The starting design was a 68-residue minibinder directed against a co-chaperone DjlA N-terminal domain-containing protein from the Bacteroidota/Chlorobiota group. No experimental measurements were used, and all structures and binding effects are computational predictions.

Target sequence: MKTEAFQNLLLKSAISVMACDGSIDDSEIAEIRNMADNEIYFMGFDIEKPFEETLGYIKENGKNAINEYLNELNQHQLNSKQELLLIEVLIRTIESDNKIEDSEIKFLQMVKSKLSVSEETIITQFPQQMKYLIDFHNYGLHEEFTDEIEFTSDN

Starting binder sequence: KKEKKMSAADKKAEAVIKAILSGDDGDEDDEDRKILLATILFDLAEDDDFSPDTFMRLLRMIIRFVRR

Computed backbone of the complex, before any changes:
């Protein structure tokens, strides 16, 4: 996958995991912008238009936007390095607010199920996150996101 | 045969990244250095022959530098 398209996918992934718990508020949007400004995997990427488009799509489509993201992930040809970097970005997003939610773990498990990277490779690269990267508790099995996603500023 | 452990390409890419991280070129603008590191990182990601293990090690080295 080409770099700009992949960086766009990484941005969509970070927004989607924050939105998957049923809401995305201004503080979460600010956190994603902070990641985009400071993290190496977004350097040189112009996030403004893709960011607005992704947020707008989630606002209009709710849980369908999240489920569509997961379905589209199957259609991309990521190599193992790109899959591992995607997992890294998701983990850093989930851990950034010190509140690791069950919906975020479920989202991560569903993303992992779409990837080709082996469980052995995941264990090797993410030994400290094995608890939520290895399906010890049946997270994400046969589930879709069914809850509505709300933006907190419905004035 | 362990021909994929550390290829010549892996060693060369690691050396280039380490030189950039040390600031050998008189880095007056951290933004330019970060953009260069990101460019190299994503070029290595697209290179089918570049090792995933080396890639993840270099990624984490770069992330640690950027967060200083």
């Amino acid at each position: 996958m080409k770099t700009e398209a992949f960086q766009n996918l990484l941005l969509k992934s970070a927004i989607s995991v924050m939105a998957c718990d049923g809401s995305i508020d201004d503080s979460e949007i600010a956190e994603i912008r902070n990641m985009a400004d400071n993290e190496i995997y977004f350097m040189g990427f112009d996030i403004e238009k893709p960011f607005e488009e992704t947020l707008g799509y989630i606002k209009e489509n709710g849980k369908n936007a999240i489920n569509e993201y997961l379905n589209e992930l199957n259609q991309h040809q990521l190599n193992s390095k790109q899959e591992l970097l995607l997992i890294e970005v998701l983990i850093r997003t989930i851990e950034s607010d010190n509140k690791i939610e069950d919906s975020e773990i479920k989202f991560l498990q569903m993303v992992k199920s779409k990837l080709s990277v082996s469980e052995e490779t995941i264990i090797t690269q993410f030994p400290q996150q094995m608890k939520y990267l290895i399906d010890f508790h049946n997270y994400g099995l046969h589930e879709e996101f069914t809850d509505e996603i709300e933006f907190t500023s419905d004035n | 045969k362990k021909e994929k452990k550390m290829s010549a390409a892996d060693k060369k890419a690691e050396a280039v990244i380490k030189a950039i991280l040390s600031g050998d070129d008189g880095d007056e603008d951290d933004e330019d250095r970060k953009i260069l590191l990101a460019t190299i990182l994503f070029d290595l990601a697209e290179d089918d022959d570049f090792s995933p293990d080396t890639f993840m090690r270099l990624l984490r080295m770069i992330i640690r530098f950027v967060r200083r």

The binder engaged a largely helical face of the target through its second and third helices and the loop between them. On helix 2, F42 nestled among target T3, F6, Q7, L10, Y41 and L85, while E46 hydrogen-bonded to target T3. Binder A45, D47 and F50 formed backbone hydrogen bonds with target N79 or K81. On helix 3, F55, M56 and L59 together covered target K81, L84 and L85, and R60 formed a salt bridge with target E88 and hydrogen bonds with target Q125. Near the binder's C-terminus, R67 paired with target E39 but lay close to the similarly charged target R92.

## Variant 1

With K34→E and F50→E, the predicted affinity of the binder for the target fell. On helix 2, E34 rested against target M43 as the lysine had. In the loop, F50 had both lain against target K81 and bonded to it through the backbone, whereas E50 made no lasting contact, despite its complementary charge. Binder P52 also lost contact with that lysine, although L44 gained a backbone bond to it. The loop may need a nonpolar residue here, but the mutations were not tested separately.

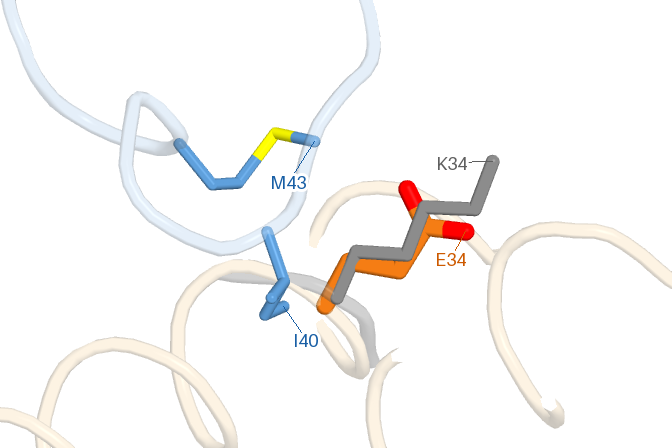
K34→E near target I40 and M43, with the old side chain in gray, the new one in orange and target residues in blue. Throughout, dashed lines are the polar contacts of just the one model drawn; some don't hold up in repeat predictions, and the text doesn't count them.

## Variant 2

Judged against the best design so far, still the starting sequence, A38→K, F42→L and A45→G conferred greatly diminished predicted binding. All three lay on helix 2. K38 kept the alanine's contact with target I40 and reached target M43, hydrogen-bonding to its backbone, and G45 retained the bond to target N79. L42 touched target T3 and Q7 but no longer reached F6, L10, Y41 or L85, suggesting that leucine left the hydrophobic pocket underfilled.

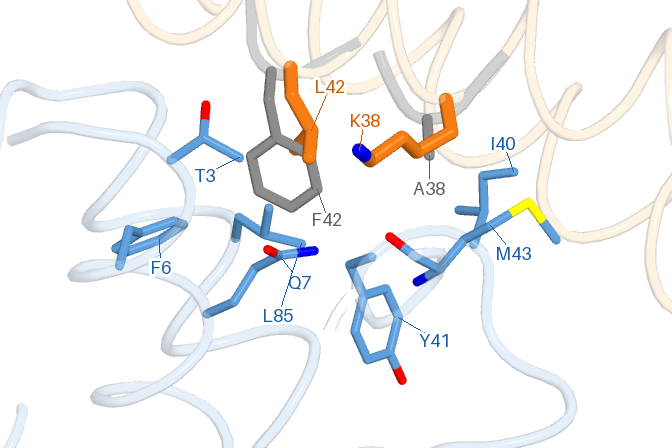
F42→L and A38→K with target T3, F6, Q7, I40, Y41, M43 and L85.

## Variant 3

The combination of F42→L and A45→G was predicted to bind less well than the starting design. L42 again reached only target T3 and Q7, and G45 kept its backbone bond. Because this variant differed from the previous one only in retaining A38, its milder decline implicated K38 as an additional liability. Placing a long, charged side chain against target I40 and M43 may have cost more than its hydrogen bond returned.

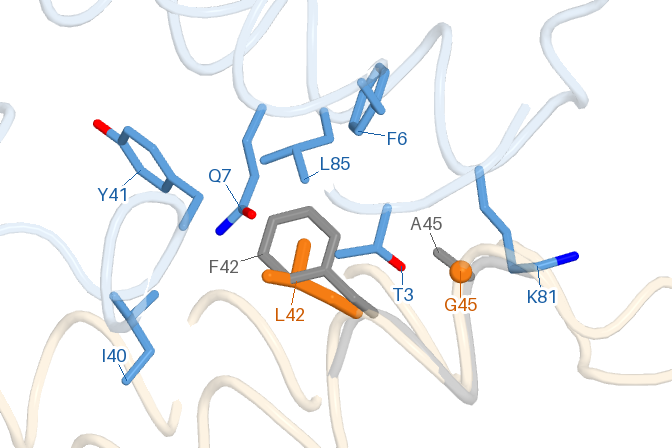
F42→L and A45→G with target T3, F6, Q7, I40, Y41, K81 and L85.

## Variant 4

Per the model, F42→V and R67→W probably impaired recognition of the target. The short, branched V42 touched only target T3. At the end of helix 3, W67 exchanged the arginine's salt bridge for a hydrogen bond to target E39 and lay against target N38 and E39. Helix 2 gained contacts with target I40 and M43, but these apparently did not offset the vacated pocket, the lost salt bridge, or both.

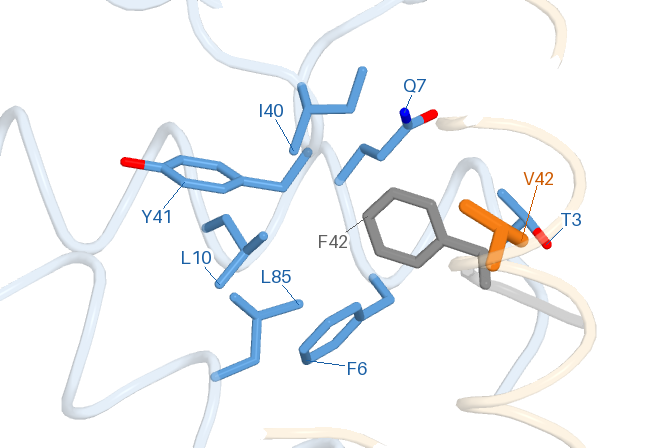
F42→V with target T3, F6, Q7, L10, I40, Y41 and L85.

## Variant 5

For the variant carrying F42→E, M56→K and R60→K, predicted affinity decreased sharply. The binder could not be placed reliably, so no new contacts could be assigned. Two nonpolar residues had become charged: F42 in the pocket, and M56, which had rested on target L84 and Q125. Burying charges is generally costly, and lysine also offers fewer hydrogen-bond donors than R60 did, but the individual effects were unresolved.

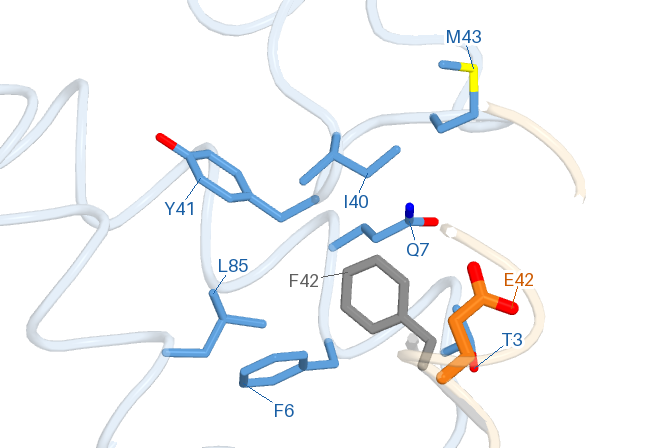
F42→E with target T3, F6, Q7, I40, Y41, M43 and L85.

## Variant 6

With F42→L, A45→G and F50→I, predicted affinity stayed about where it was, and the starting design was retained. L42 reached target F6 as well as T3 and Q7. I50 kept the backbone bond to target K81 without the phenylalanine's packing, and binder L44 and G45 added backbone bonds to the same residue. Only F50→I distinguished this sequence from variant 3, so it appeared to compensate for the other two mutations, perhaps by letting the loop settle more favorably around the target lysine.

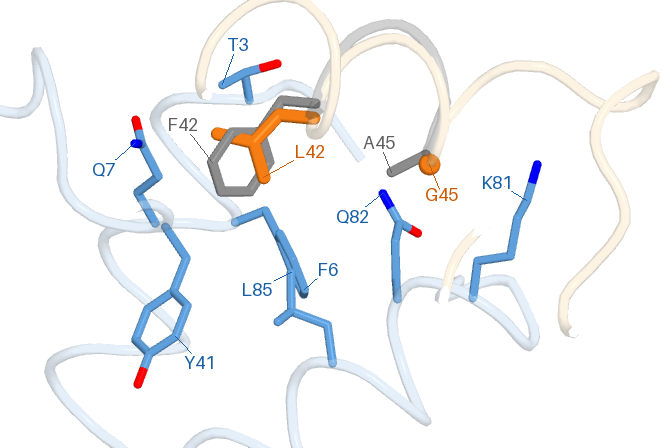
F42→L and A45→G with target T3, F6, Q7, Y41, K81, Q82 and L85.

## Variant 7

Relative to the starting design, S51→Q and F55→M conferred no appreciable change in predicted binding and were not kept. Loop residue 51 only grazed target K81 in either form. On helix 3, M55 preserved the contacts with target K81 and L85, suggesting that a flexible nonpolar chain could replace the ring. Elsewhere, new backbone bonds to target K81 accompanied the loss of one hydrogen bond each from binder E46 and R60.

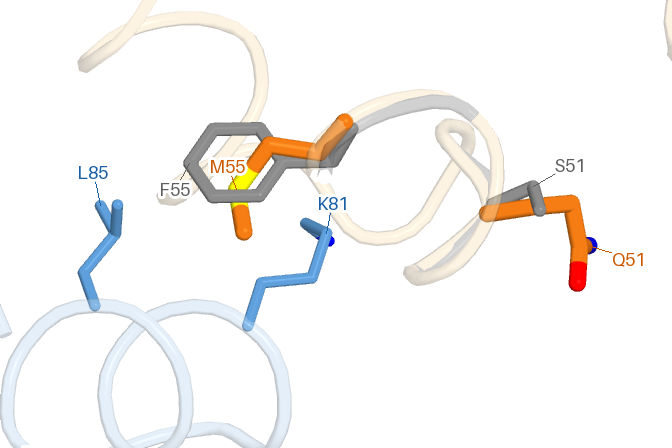
F55→M and S51→Q with target K81 and L85.

## Variant 8

The interface formed with E31→D, F42→I and E46→D was predicted to be weaker than that of the starting design. On helix 2, D31 lost a marginal contact with target M43, and I42 reached only target T3 and Q7. The shorter D46 gave up the glutamate's bonds to target T3 and bonded to target Q82 instead. Loss of the aromatic ring was a plausible cause, although the altered hydrogen bonding may have contributed.

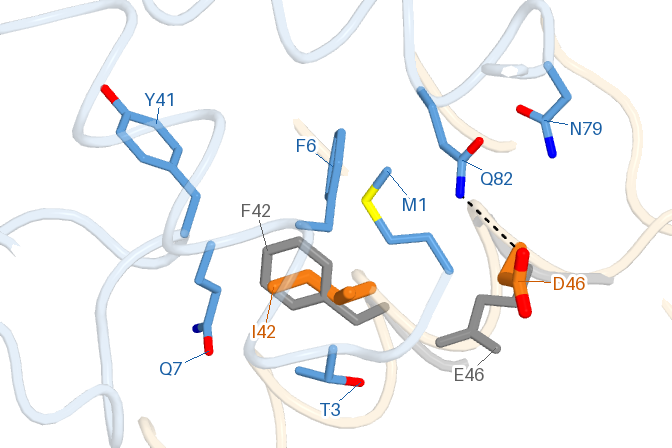
F42→I and E46→D with target M1, T3, F6, Q7, Y41, N79 and Q82.

## Variant 9

Per the model, F42→W, D53→S and R67→H probably enhanced recognition of the target, and this variant became the best design so far. Unlike the aliphatic replacements, W42 spanned the pocket, contacting target T3, F6, Q7, Y41 and L85, though not L10. On helix 3, S53 gave up the aspartate's hydrogen bond to target Q125. H67 lay against target E39 and hydrogen-bonded to it, sacrificing the salt bridge but removing the like-charge pairing with target R92. Binder A38, M56 and I63 gained contacts with target M43, E88 and Y41, respectively. Both the larger ring and reduced repulsion could have helped, but neither was isolated.

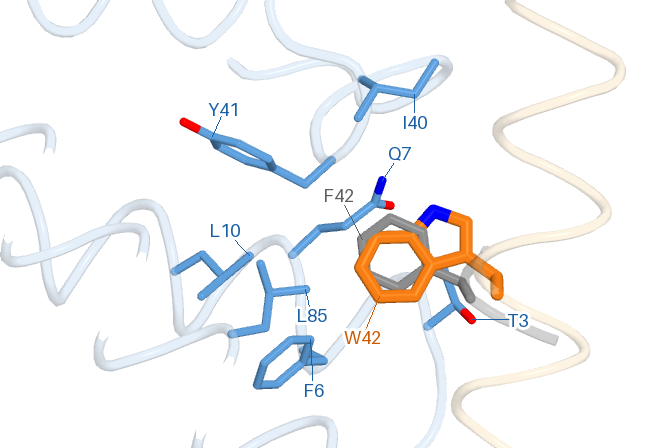
F42→W with target T3, F6, Q7, L10, I40, Y41 and L85.

## Variant 10

When A8→P, W42→L and R60→K were introduced, predicted affinity decreased relative to variant 9. Position 8 lay on helix 1, without steady target contact, although proline can disrupt a helix. L42 touched only target T3. K60 kept the salt bridge to target E88 and the bond to the backbone of target Q125, but lost the bond to its side chain. That bond had also disappeared in the neutral variants 6 and 7, making the underfilled pocket a more persuasive explanation.

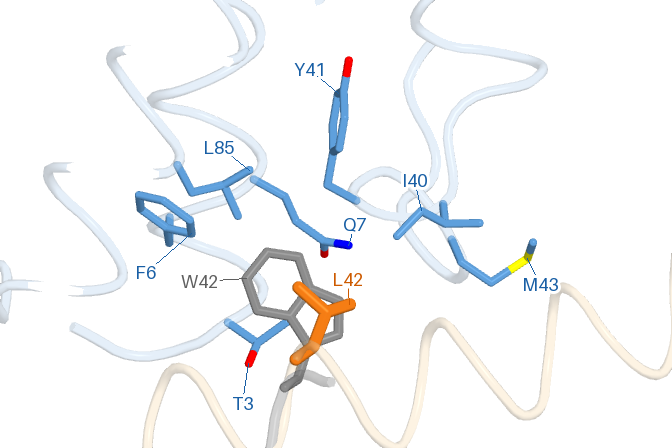
W42→L with target T3, F6, Q7, I40, Y41, M43 and L85.

## Variant 11

With F50→L, F55→L and R60→I, predicted affinity fell steeply. L50 kept the backbone bond to target K81 and added packing against it, while L55 still lay against target K81 and L85. I60, unable to offer a charge or side-chain hydrogen bonds, lost hold of both target E88 and Q125. Since the two leucines preserved their contacts, removal of this polar anchor was the likeliest cause.

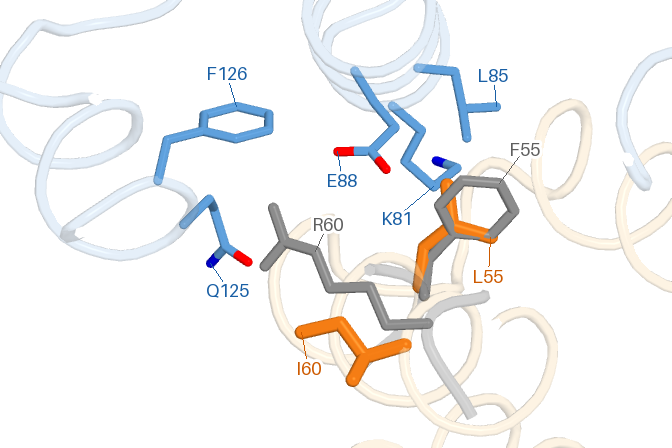
F55→L and R60→I with target K81, L85, E88, Q125 and F126.

## Variant 12

Judged against the best design so far, L41→Q, L44→M and R60→L conferred much poorer predicted binding. No dependable binding geometry emerged. On helix 2, L41 and L44 had only brushed target I40 and K81, respectively, whereas R60 had held a salt bridge and hydrogen bonds. The result was consistent with a need for positive charge opposite target E88, although the helix 2 mutations might also have disturbed the binder's fold.

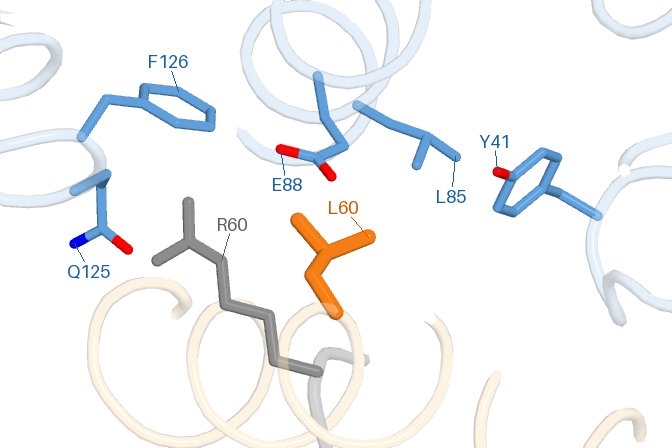
R60→L with target Y41, L85, E88, Q125 and F126.

## Variant 13

The variant with K1→M and E46→Y was predicted to bind about as well as variant 9, which was retained. The binder's first residue made no stable target contact in either form. At the end of helix 2, Y46 replaced the glutamate's bonds to target T3 with bonds to the backbone of target M1 and T3 and to target Q82, and it also lay against T3. Binder F55 meanwhile lost contact with target L85. The more extensive bonding at position 46 thus brought no evident net benefit.

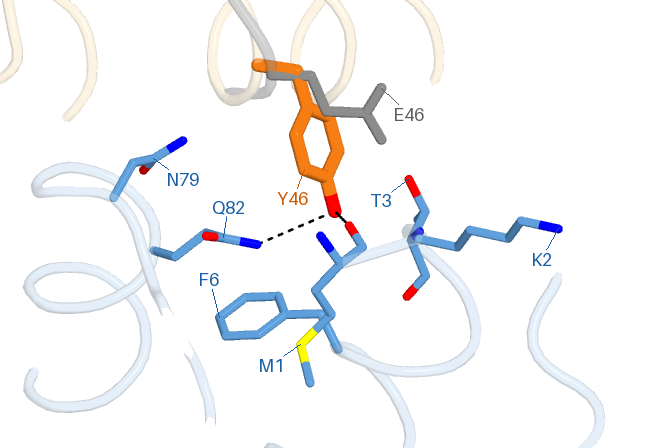
E46→Y with target M1, K2, T3, F6, N79 and Q82.

## Variant 14

Per the model, L36→A and F50→V probably improved recognition of the target, and both were carried forward into a new best design so far. Position 36 on helix 2 did not engage the target before or after. V50 preserved the backbone bond to target K81 and binder L44 gained another, while binder E46 lost one bond to target T3 and I63 lost contact with target Y41. These small shifts did not clearly explain the gain. Together with variant 6, the result suggested that a β-branched nonpolar residue suited the loop, although L36→A may have contributed.

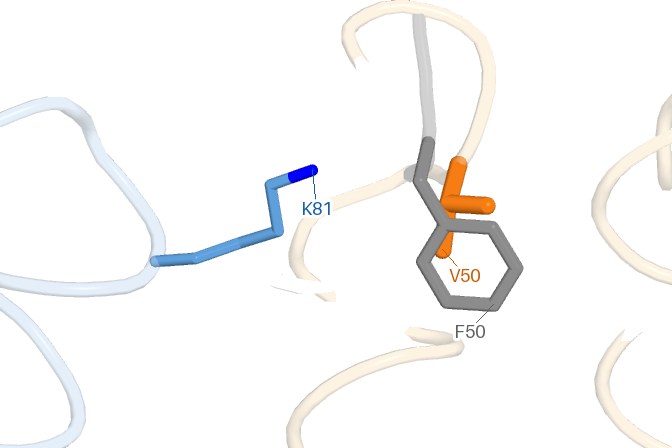
F50→V with target K81.

## Variant 15

For L44→I with L59→K, predicted affinity decreased greatly relative to variant 14. I44 kept the backbone bond to target K81. On helix 3, K59 still lay against target L85 and formed a new salt bridge with target E88. However, binder R60 lost both its own bridge to that glutamate and its bond to the backbone of target Q125. The lysine apparently competed with the arginine for its partner, while also bringing charge to a hydrophobic patch.

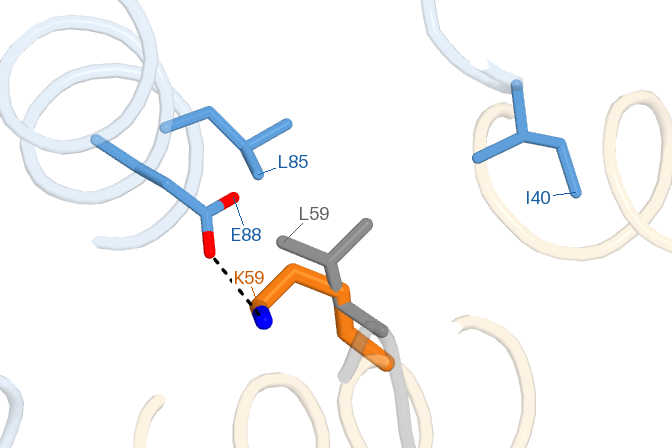
L59→K with target I40, L85 and E88.

## Variant 16

With I35→V and M56→L, predicted affinity remained essentially unchanged, and neither mutation was kept. Position 35 on helix 2 stayed on the fringe of target M43. L56 retained the methionine's contacts with target L84, E88 and Q125 and also reached target F126, while binder R60 lost one bond to target Q125. The site appeared to accept either of these similarly sized nonpolar side chains.

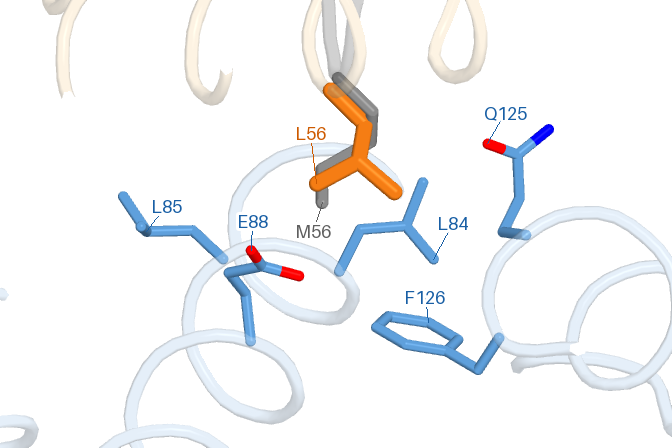
M56→L with target L84, L85, E88, Q125 and F126.

## Variant 17

Compared with the best design so far, D30→T, W42→L and A45→G conferred diminished predicted binding. Position 30 on helix 2 had no persistent target contact with either side chain. L42 touched only target T3, and G45 kept the backbone bond to target N79 but lost that to target K81. Leucine again seemed to fill the pocket poorly, and glycine may have loosened the end of the helix. V50 did not fully compensate here, as I50 had appeared to do against the starting design.

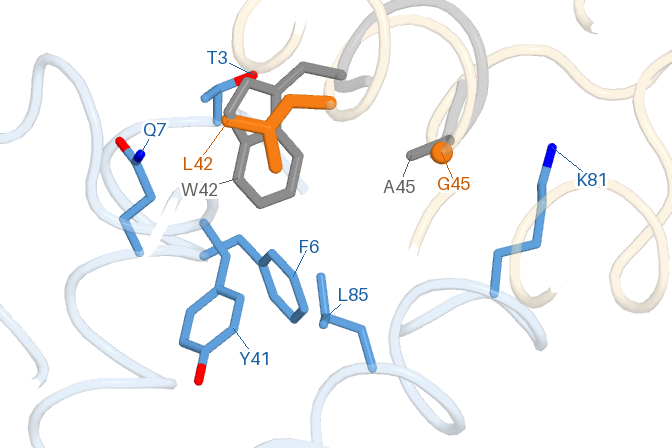
W42→L and A45→G with target T3, F6, Q7, Y41, K81 and L85.

## Final design and target preferences

Variant 14 was the best design overall, with a confidently modelled interface and better predicted binding than the starting design. It carried L36→A, F42→W, F50→V, D53→S and R67→H.

Final binder sequence: KKEKKMSAADKKAEAVIKAILSGDDGDEDDEDRKIALATILWDLAEDDDVSPSTFMRLLRMIIRFVHR

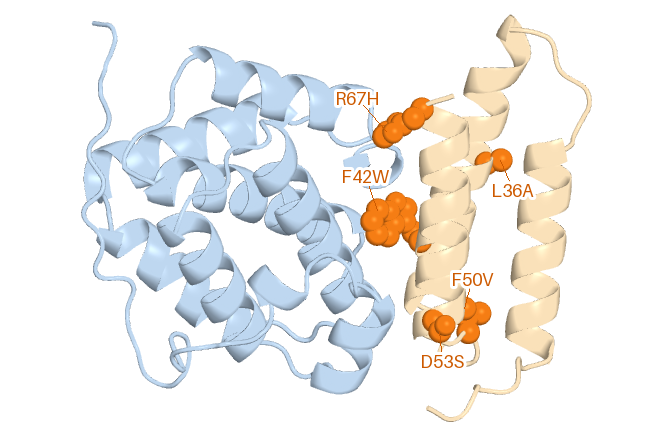
The whole final complex, with the target in pale blue, the binder in pale orange and side chains that differ from the start as orange spheres.

The predictions favored two principal anchors on the binder. One was a large aromatic residue at position 42, tryptophan or phenylalanine, filling the pocket lined by target T3, F6, Q7, Y41 and L85. The other was R60, linking target E88 and Q125. Every variant that replaced this arginine fared worse, although each carried other mutations.

Around these anchors, the predictions favored nonpolar residues at binder positions 55, 56 and 59 over target L84 and L85, with methionine tolerated at 55 and leucine at 56. Target N79 and K81 were held largely through backbone bonds from the end of helix 2 and the loop, where valine or isoleucine appeared to suit position 50. Alanine was preferred to lysine at binder position 38, and histidine at 67 may have served by bonding to target E39 without repelling target R92.

The changes associated with poorer predicted binding were chiefly smaller aliphatic or charged residues at binder position 42, nonpolar residues at 60, and charges at 38, 50, 56 or 59. A new salt bridge or hydrogen bond was no assurance of improvement, particularly when it displaced an existing anchor.